# Substitutions in a nanobody designed against a Fusobacterium FeoA family protein

Our target was a FeoA family protein from Fusobacterium.

Target sequence: MVVPLAFAEQNKYFTIKNINSSSREKITLAEKGICTGNKICLIKNTSDNFIVKIGQCQYVIGFGFARNIMVEC

Starting nanobody, numbered sequentially along the chain: QVQLQESGGGLVQAGGSLRLSCAASGRTISNYLIGWFRQAPGKEREFVATVDPRHDLAVYADFVKGRFTLSRDNAKNMVYLQMNSLKPEDTAVYYCGAGKNYGRFNREDAYDYWGQGTQVTVSS

Computed backbone of the complex, before any changes:
Amino acid sequence: MVVPLAFAEQNKYFTIKNINSSSREKITLAEKGICTGNKICLIKNTSDNFIVKIGQCQYVIGFGFARNIMVEC
Amino acid sequence: QVQLQESGGGLVQAGGSLRLSCAASGRTISNYLIGWFRQAPGKEREFVATVDPRHDLAVYADFVKGRFTLSRDNAKNMVYLQMNSLKPEDTAVYYCGAGKNYGRFNREDAYDYWGQGTQVTVSS
């Protein structure tokens, strides 16, 4: 089942299936290691902010990104 | 406490459409994940679709394949399930649920409040 990261279970790693964002937004995400095929973990889902972990790095991304990052559950 | 009531079920021919409504009372649904499940005779209740109340973001079961669309009206405290291109396999009692566990959105245990269900019958 492929779902937006916004619906992912916390503290589990998922494979990014695709990203439904503009080319500019995809480049921004790719600079953080957020790209198709990589593993991502949702650490915390707050109202409009999502703490994610890629490798050993953590980032805060907004809902606009989290809704468009599709992960395989 | 949230009370939920489904409506809009009925008998329809294959290929037809129905619009189900989930009316909530007691509290606003704006802070609840609102999901639709269905149960055919002799089967377990299965996930159909759910919507994030704050951002109007919906997730659908794979068998839906674009045939169903969720929408919501927070002012009326309503969620709607538009069902198009109905098949006999869609025959079931449809239930709406309200809960807060986003990570388990496709499981019954994510939902704390349930309606009584509405029957959908699709004839061939």
């Amino acid at each position: 089942m492929v779902v937006p990261l916004a619906f992912a279970e916390q503290n589990k790693y998922f494979t990014i299936k695709n990203i439904n964002s503009s080319s500019r937004e995809k480049i921004t995400l790719a600079e953080k290691g957020i790209c198709t095929g990589n593993k991502i973990c949702l650490i915390k889902n707050t109202s409009d902010n999502f703490i994610v972990k890629i490798g050993q790095c953590q980032y805060v991304i907004g809902f606009g990104f989290a809704r468009n990052i599709m992960v395989e559950c | 406490q949230v009370q939920l009531q489904e409506s809009g079920g009925g008998l329809v021919q294959a290929g037809g459409s129905l619009r189900l409504s989930c009316a909530a009372s007691g509290r606003t649904i704006s802070n609840y994940l609102i999901g639709w499940f269905r149960q055919a005779p002799g089967k377990e209740r299965e996930f159909v679709a759910t919507v994030d109340p704050r951002h109007d973001l919906a997730v659908y079961a794979d068998f839906v394949k674009g045939r169903f669309t969720l929408s919501r009206d927070n002012a009326k405290n309503m969620v709607y399930l538009q069902m198009n291109s109905l098949k006999p396999e869609d025959t079931a009692v449809y239930y709406c649920g309200a809960g807060k566990n986003y990570g388990r959105f496709n499981r019954e245990d994510a939902y704390d409040y349930w309606g009584q269900g509405t029957q959908v019958t699709v004839s061939s």

The structures were modeled and the effects on binding estimated from them, with no experimental test of either.

## L33A/H55F

We begin with L33A/H55F. In the starting nanobody, L33 of CDR1 rested against the target's F7, and H55 of CDR2 against its F63.

This variant was a poorer predicted binder, so the starting design stayed the running best. The model could not place it reliably on the target. Alanine may have been too short to reach F7, but we cannot separate that from the change at position 55.

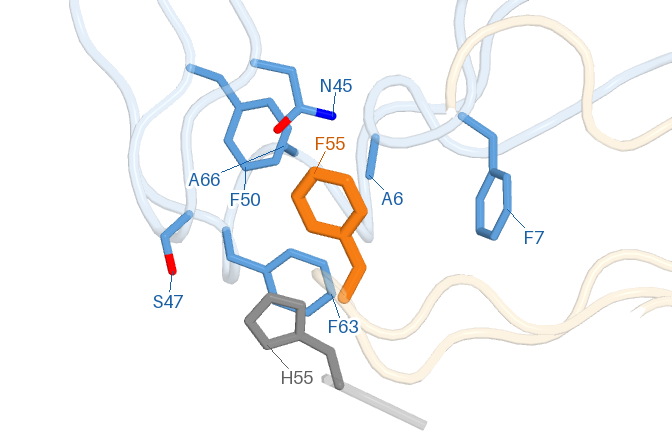
H55F near target F7, N45 and F63, with the variant overlaid on the earlier design's pose; in the close-ups, old side chains are gray, new ones orange and target residues blue. Throughout, dashed lines are the polar contacts of just the one model drawn; the text counts only contacts that most of the models share.

## L57P

Now consider L57P, in CDR2. The leucine lay against the target's P4, F7, F63 and R67.

Proline was expected to reduce affinity and was not kept. No dependable binding arrangement emerged. Its short ring probably could not span that patch, and it may also have bent the loop.

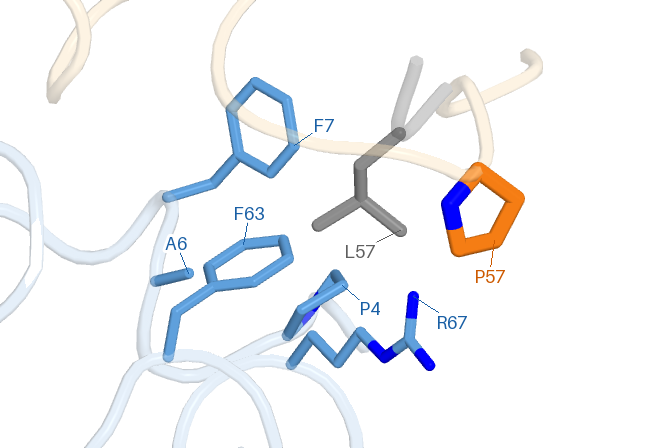
L57P with target P4, F7, F63 and R67.

## L33I

L33I exchanged the leucine touching target F7 for its isomer.

The result was a better predicted binder, which became the running best. Isoleucine touched the same F7, so the contacts don't explain the gain. Perhaps branching closer to the backbone gave a snugger fit.

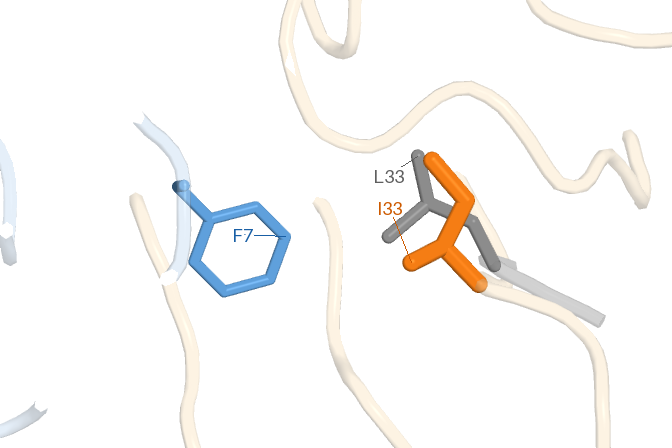
L33I beside target F7.

## F105M

Let's move to CDR3 and F105M. The nanobody's F105 covered M1, V3 and F7, near the target's N-terminus.

Predicted affinity fell sharply, and we kept the phenylalanine. The variant's position on the target was uncertain. Methionine is hydrophobic too, but a flexible chain probably made a poor stand-in for a broad, rigid ring.

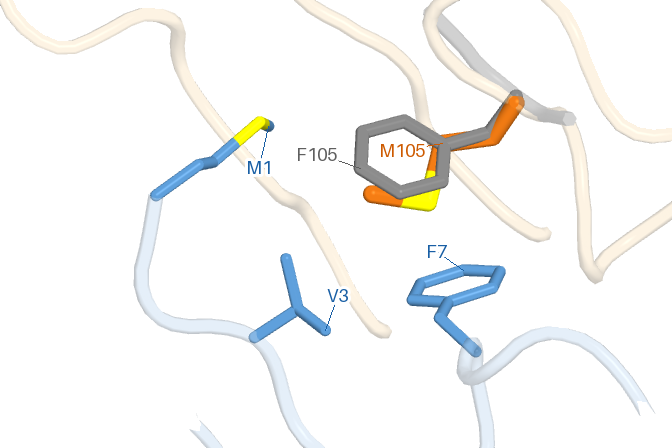
F105M with target M1, V3 and F7.

## I33L/V59G

I33L/V59G restored the original leucine and removed a CDR2 side chain. In the running best, I33 touched target F7, while V59 touched P4 and F7.

This was a much poorer predicted binder and was dropped. The model gave no trustworthy complex. We had already seen leucine trail isoleucine, and glycine may have added a gap beside F7, though V59G was never tried alone.

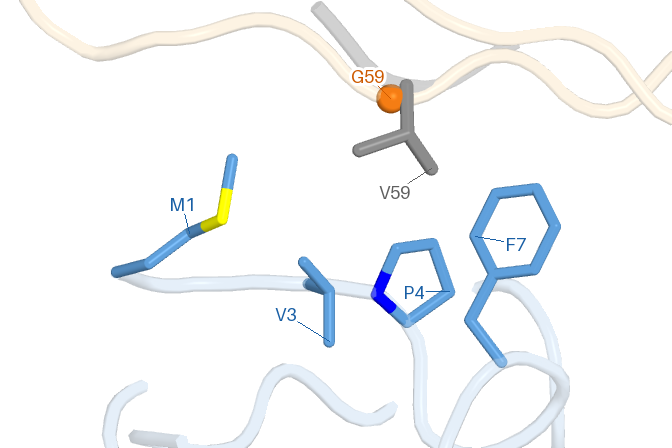
V59G with target V3, P4 and F7.

## Y102P

With Y102P, we come to a CDR3 tyrosine that leaned on target F7.

The substitution was expected to enhance affinity greatly, and this variant took over as the running best. Proline kept the F7 contact while its neighbors rearranged. The nanobody's D52 now met F7 and its V59 reached target V3, whereas its I33 and T50 lost touch with F7. A compact ring that also stiffens the loop may have let the target's phenylalanine settle in more comfortably.

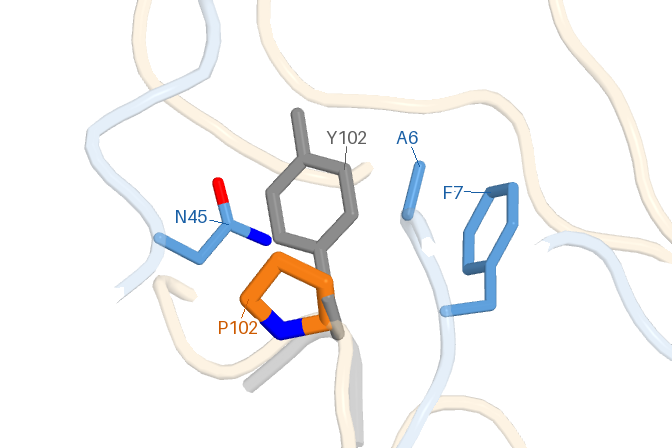
Y102P with target A6, F7 and N45.

## R54S/L57K

R54S/L57K altered CDR2 in two places. R54 lay against target D48 and formed a salt bridge with it, while L57 sat on the P4, F7, F63 and R67 patch.

The pair was expected to reduce affinity greatly, leaving the running best unchanged. Where the variant would bind was unclear. Serine cannot form the salt bridge, and lysine would bring positive charge to a largely hydrophobic site beside R67. Either could have contributed.

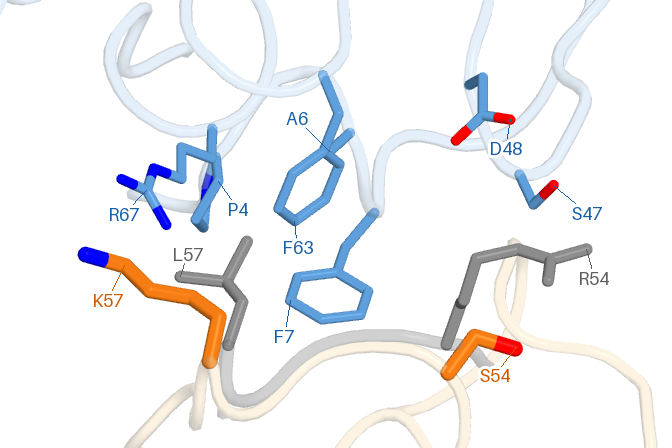
R54S/L57K with target F7, D48, F63 and R67.

## R54K

R54K replaced the arginine paired with target D48 by another basic residue.

Predicted affinity was essentially unchanged, so arginine stayed. Lysine preserved the salt bridge but lost the accompanying packing against D48, suggesting that either positive side chain could do the job.

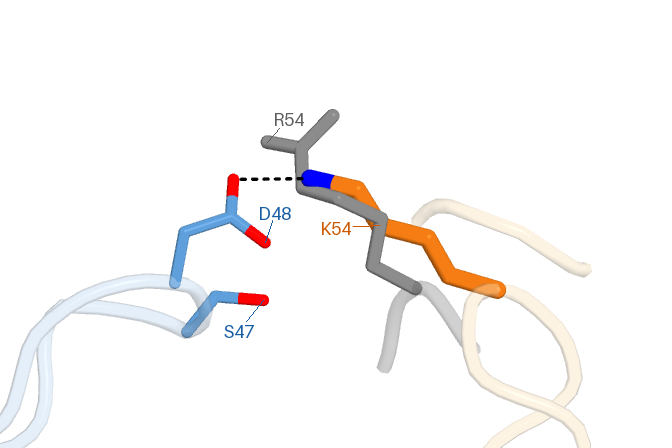
R54K with target S47 and D48.

## G103A

G103A added a methyl group in CDR3, where the glycine only brushed the target's F7, A8 and E9.

That made a much poorer predicted binder, and glycine was retained. The model could not settle on a placement. There may have been no room for a side chain, or the loop may have needed backbone angles that favor glycine. Notice how little the light contact told us about this position's importance.

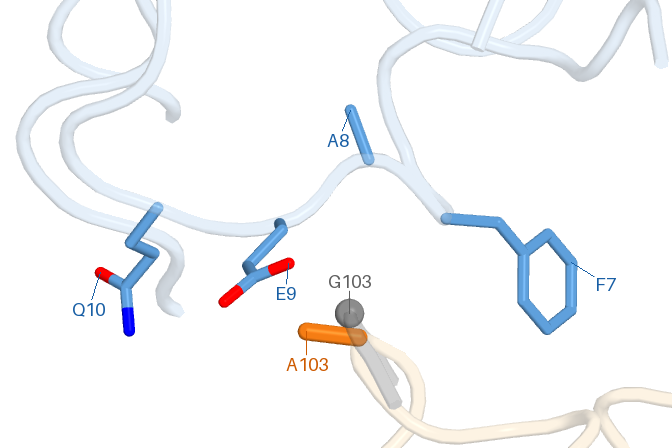
G103A with target F7, A8 and E9.

## L57D

L57D put an acid in place of the leucine that contacted target P4, F7, F63 and R67.

Affinity was expected to drop steeply, and the variant was set aside. Aspartate did form a salt bridge with R67, but it gave up P4, F7 and F63. The nanobody also lost the R54 salt bridge and H55 hydrogen bond to target D48, along with V59's contact with P4. Its F47 and T50 picked up target M1 and F7, respectively. Apparently, a new charge pair could not pay for the lost hydrophobic cover and the disturbance around it.

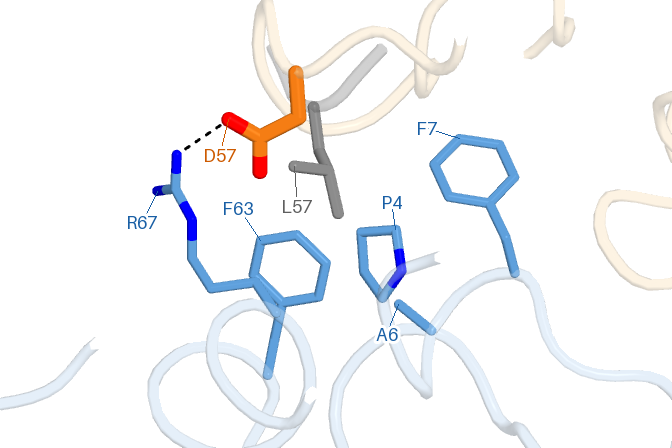
L57D with target P4, F7, F63 and R67.

## P102G/N106K

Both substitutions in P102G/N106K fell in CDR3. P102 rested on target F7, and N106 grazed M1.

The variant was a far poorer predicted binder and went no further. Its modeled complex was unreliable. Glycine would remove both proline's contact surface and its rigidity, but the new lysine may share the responsibility.

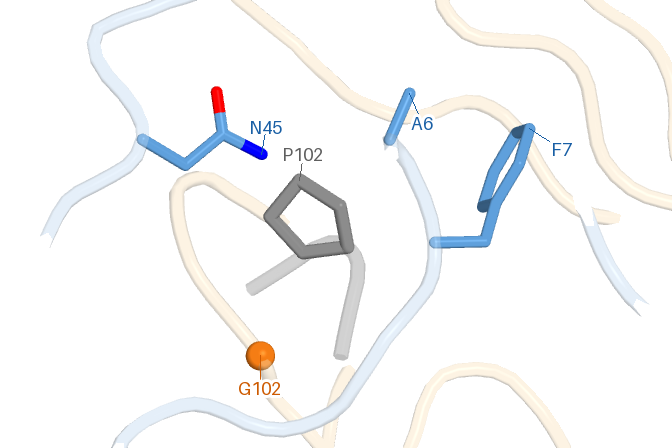
P102G near target A6, F7 and N45, with the variant overlaid on the earlier design's pose.

## A58E/F105Y

In A58E/F105Y, the CDR2 alanine had made only glancing contact with target F7, while the phenylalanine had covered M1, V3 and F7.

Together they were expected to reduce affinity substantially, and neither was kept. Tyrosine held the same contacts, and glutamate skimmed target P4 and F7. Farther off, the nanobody's R54 and H55 lost their polar links to target D48, and its L57 left R67. CDR2 seems to have shifted, though we cannot tell whether the charge or the hydroxyl was responsible.

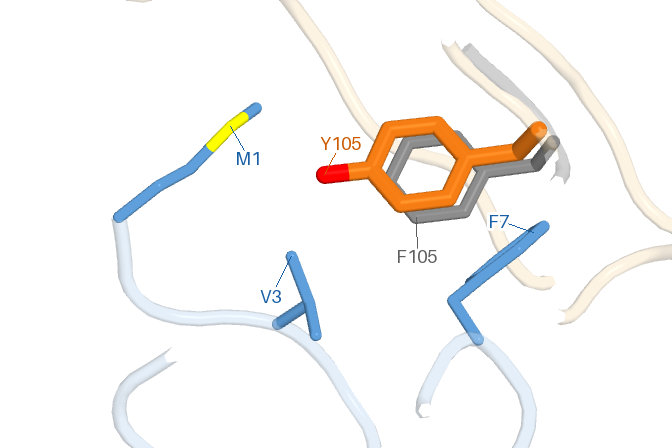
F105Y with target M1, V3 and F7.

## P53V/R54K

P53V/R54K changed adjacent CDR2 residues. P53 lightly touched target S47, and R54 was paired with D48.

Here we had a better predicted binder, and both substitutions entered the running best. Lysine maintained the salt bridge, while valine made no persistent contact with the target. Because R54K alone had been neutral on the same background, the gain points to P53V, by itself or with the lysine. The contacts don't account for it, although removing proline may have relaxed the loop.

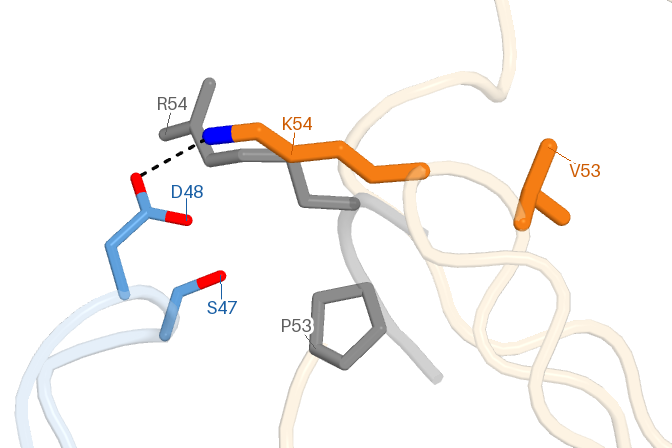
P53V/R54K with target S47 and D48.

## L57G/G103S

L57G/G103S removed one side chain and added another. L57 had spanned target P4, F7, F63 and R67, and G103 had passed lightly over F7, A8 and E9.

Expected affinity was much reduced, so the running best stood. No convincing complex was obtained. Uncovering the hydrophobic patch and crowding position 103 were both plausible causes, given the earlier single substitutions at these sites.

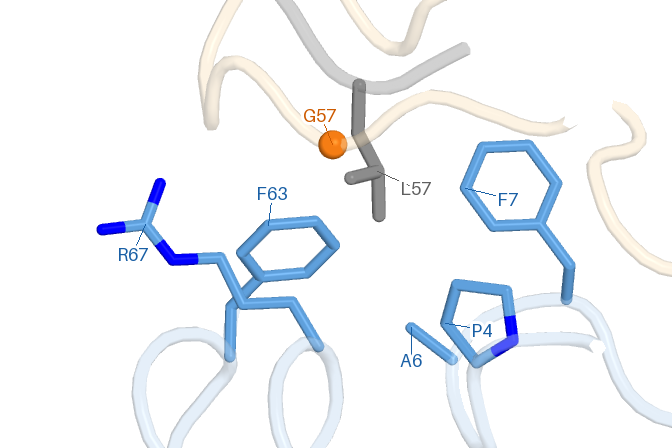
L57G with target P4, F7, F63 and R67.

## L57W/F105M

L57W/F105M changed the leucine on target P4, F7, F63 and R67, together with the phenylalanine on M1, V3 and F7.

We obtained a far poorer predicted binder and kept neither substitution. The binding orientation was in doubt. Tryptophan may have been too bulky, but F105M had already been very costly alone, so this variant tells us little about position 57.

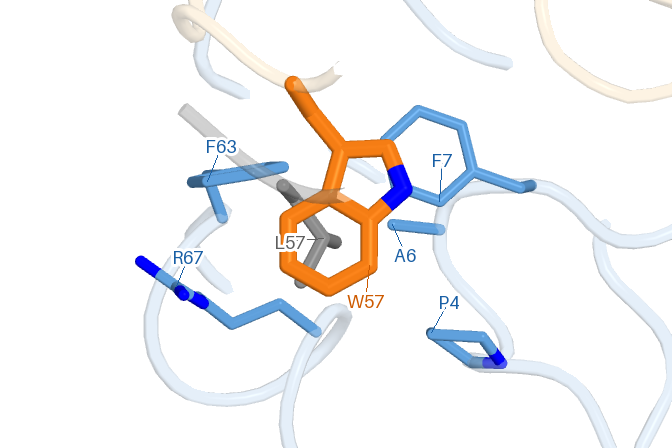
L57W with target P4, F7, F63 and R67.

## H55F/L57M

Now take H55F/L57M. The nanobody's H55 hydrogen-bonded to target D48 and lay against F63, which L57 also touched along with P4, F7 and R67.

A large reduction in affinity was expected, and the variant was discarded. Phenylalanine spread over target N45, T46, S47, F50 and F63 but could not make the hydrogen bond. Methionine kept the leucine's partners except F7. The salt bridges from nanobody K54 to target D48 and from nanobody R104 to target E9 also disappeared. Broader contact apparently did not replace these specific interactions, though neither substitution was isolated.

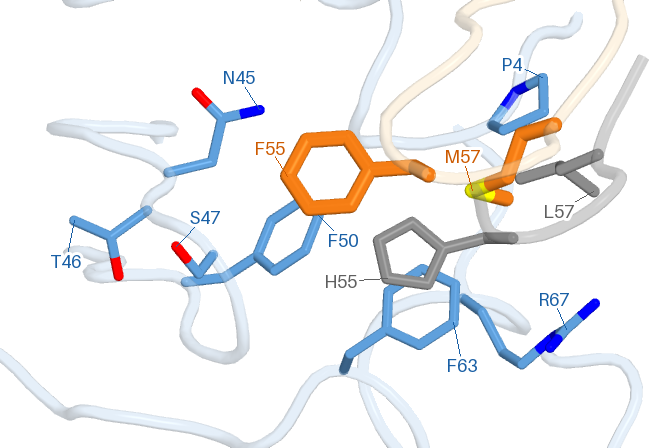
H55F/L57M with target P4, N45, F50, F63 and R67.

## H55K

H55K placed lysine where histidine had linked target D48 and F63.

It was a much poorer predicted binder, and histidine stayed. You might expect lysine to pair with D48, but it lay along target F50 and F63 instead. The hydrogen bond vanished, as did K54's salt bridge to D48 and L57's contact with R67, while the nanobody's framework residue F47 gained target M1. Histidine probably suited this site because one compact ring offered both a hydrogen bond and an aromatic surface.

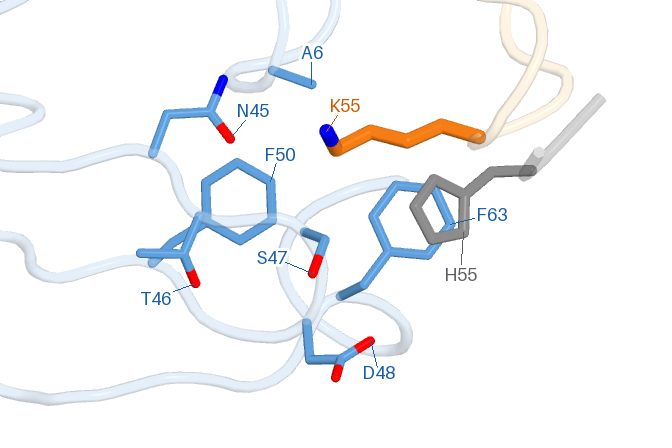
H55K with target D48, F50 and F63.

## P102I

P102I exchanged the proline on target F7 for a branched hydrophobic residue.

Isoleucine was expected to reduce affinity, so proline remained. The F7 contact survived, and target S47 even gained a hydrogen bond from the nanobody's K54 and a contact with its H55. The contacts therefore don't explain the loss. Since tyrosine and isoleucine both reached F7 yet trailed proline, loop shape was probably what mattered.

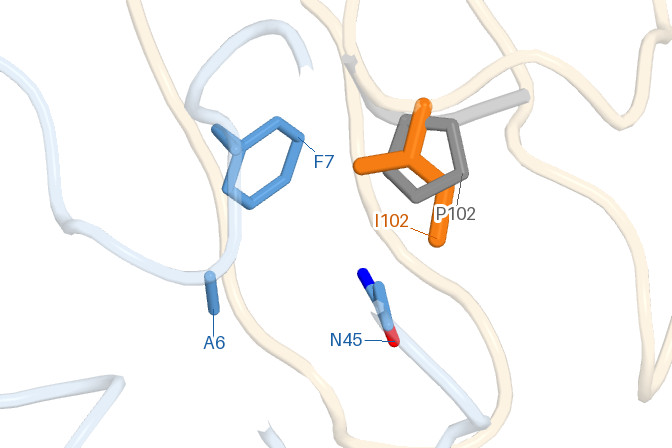
P102I with target A6, F7 and N45.

## What this target wants from a binder

The best design overall carried L33I/P53V/R54K/Y102P and was a much better predicted binder than the start, with a confidently modeled interface.

Final nanobody: QVQLQESGGGLVQAGGSLRLSCAASGRTISNYIIGWFRQAPGKEREFVATVDVKHDLAVYADFVKGRFTLSRDNAKNMVYLQMNSLKPEDTAVYYCGAGKNPGRFNREDAYDYWGQGTQVTVSS

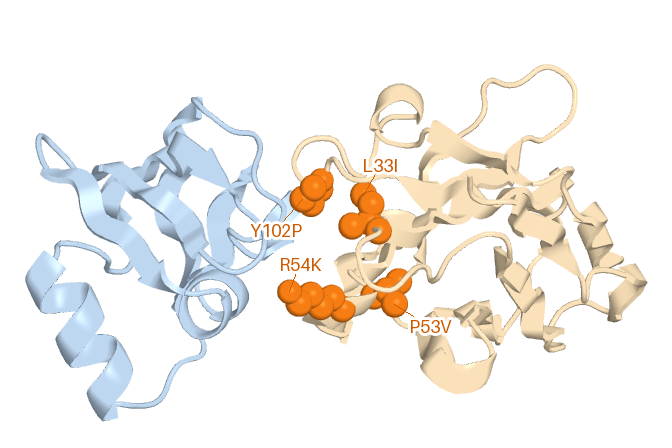
The whole final complex, with the target pale blue, the nanobody pale orange and side chains that differ from the start shown as orange spheres.

The interface centered on the target's F7, surrounded by the nanobody's T50, D52, L57, V59, P102 and F105. The predictions favored leucine at 57 to connect F7 with target P4, F63 and R67, and phenylalanine at 105 to cover target M1 and V3. In the same CDR3 loop, they favored rigid proline at 102 followed by glycine at 103.

Around that core, they favored keeping the polar links: lysine or arginine at 54 and histidine at 55 for target D48. The nanobody's R104 also paired with target E9, although it was never varied. Isoleucine at 33 and valine at 53 accompanied predicted gains without steady target contacts in the final model, so their role may have been to shape the binding surface.

The predictions argued against proline or charge at 57, a side chain at 103, methionine at 105 and lysine at 55. Above all, they disfavored gaining new contacts at the expense of the fit around the target's F7 or the links to its D48.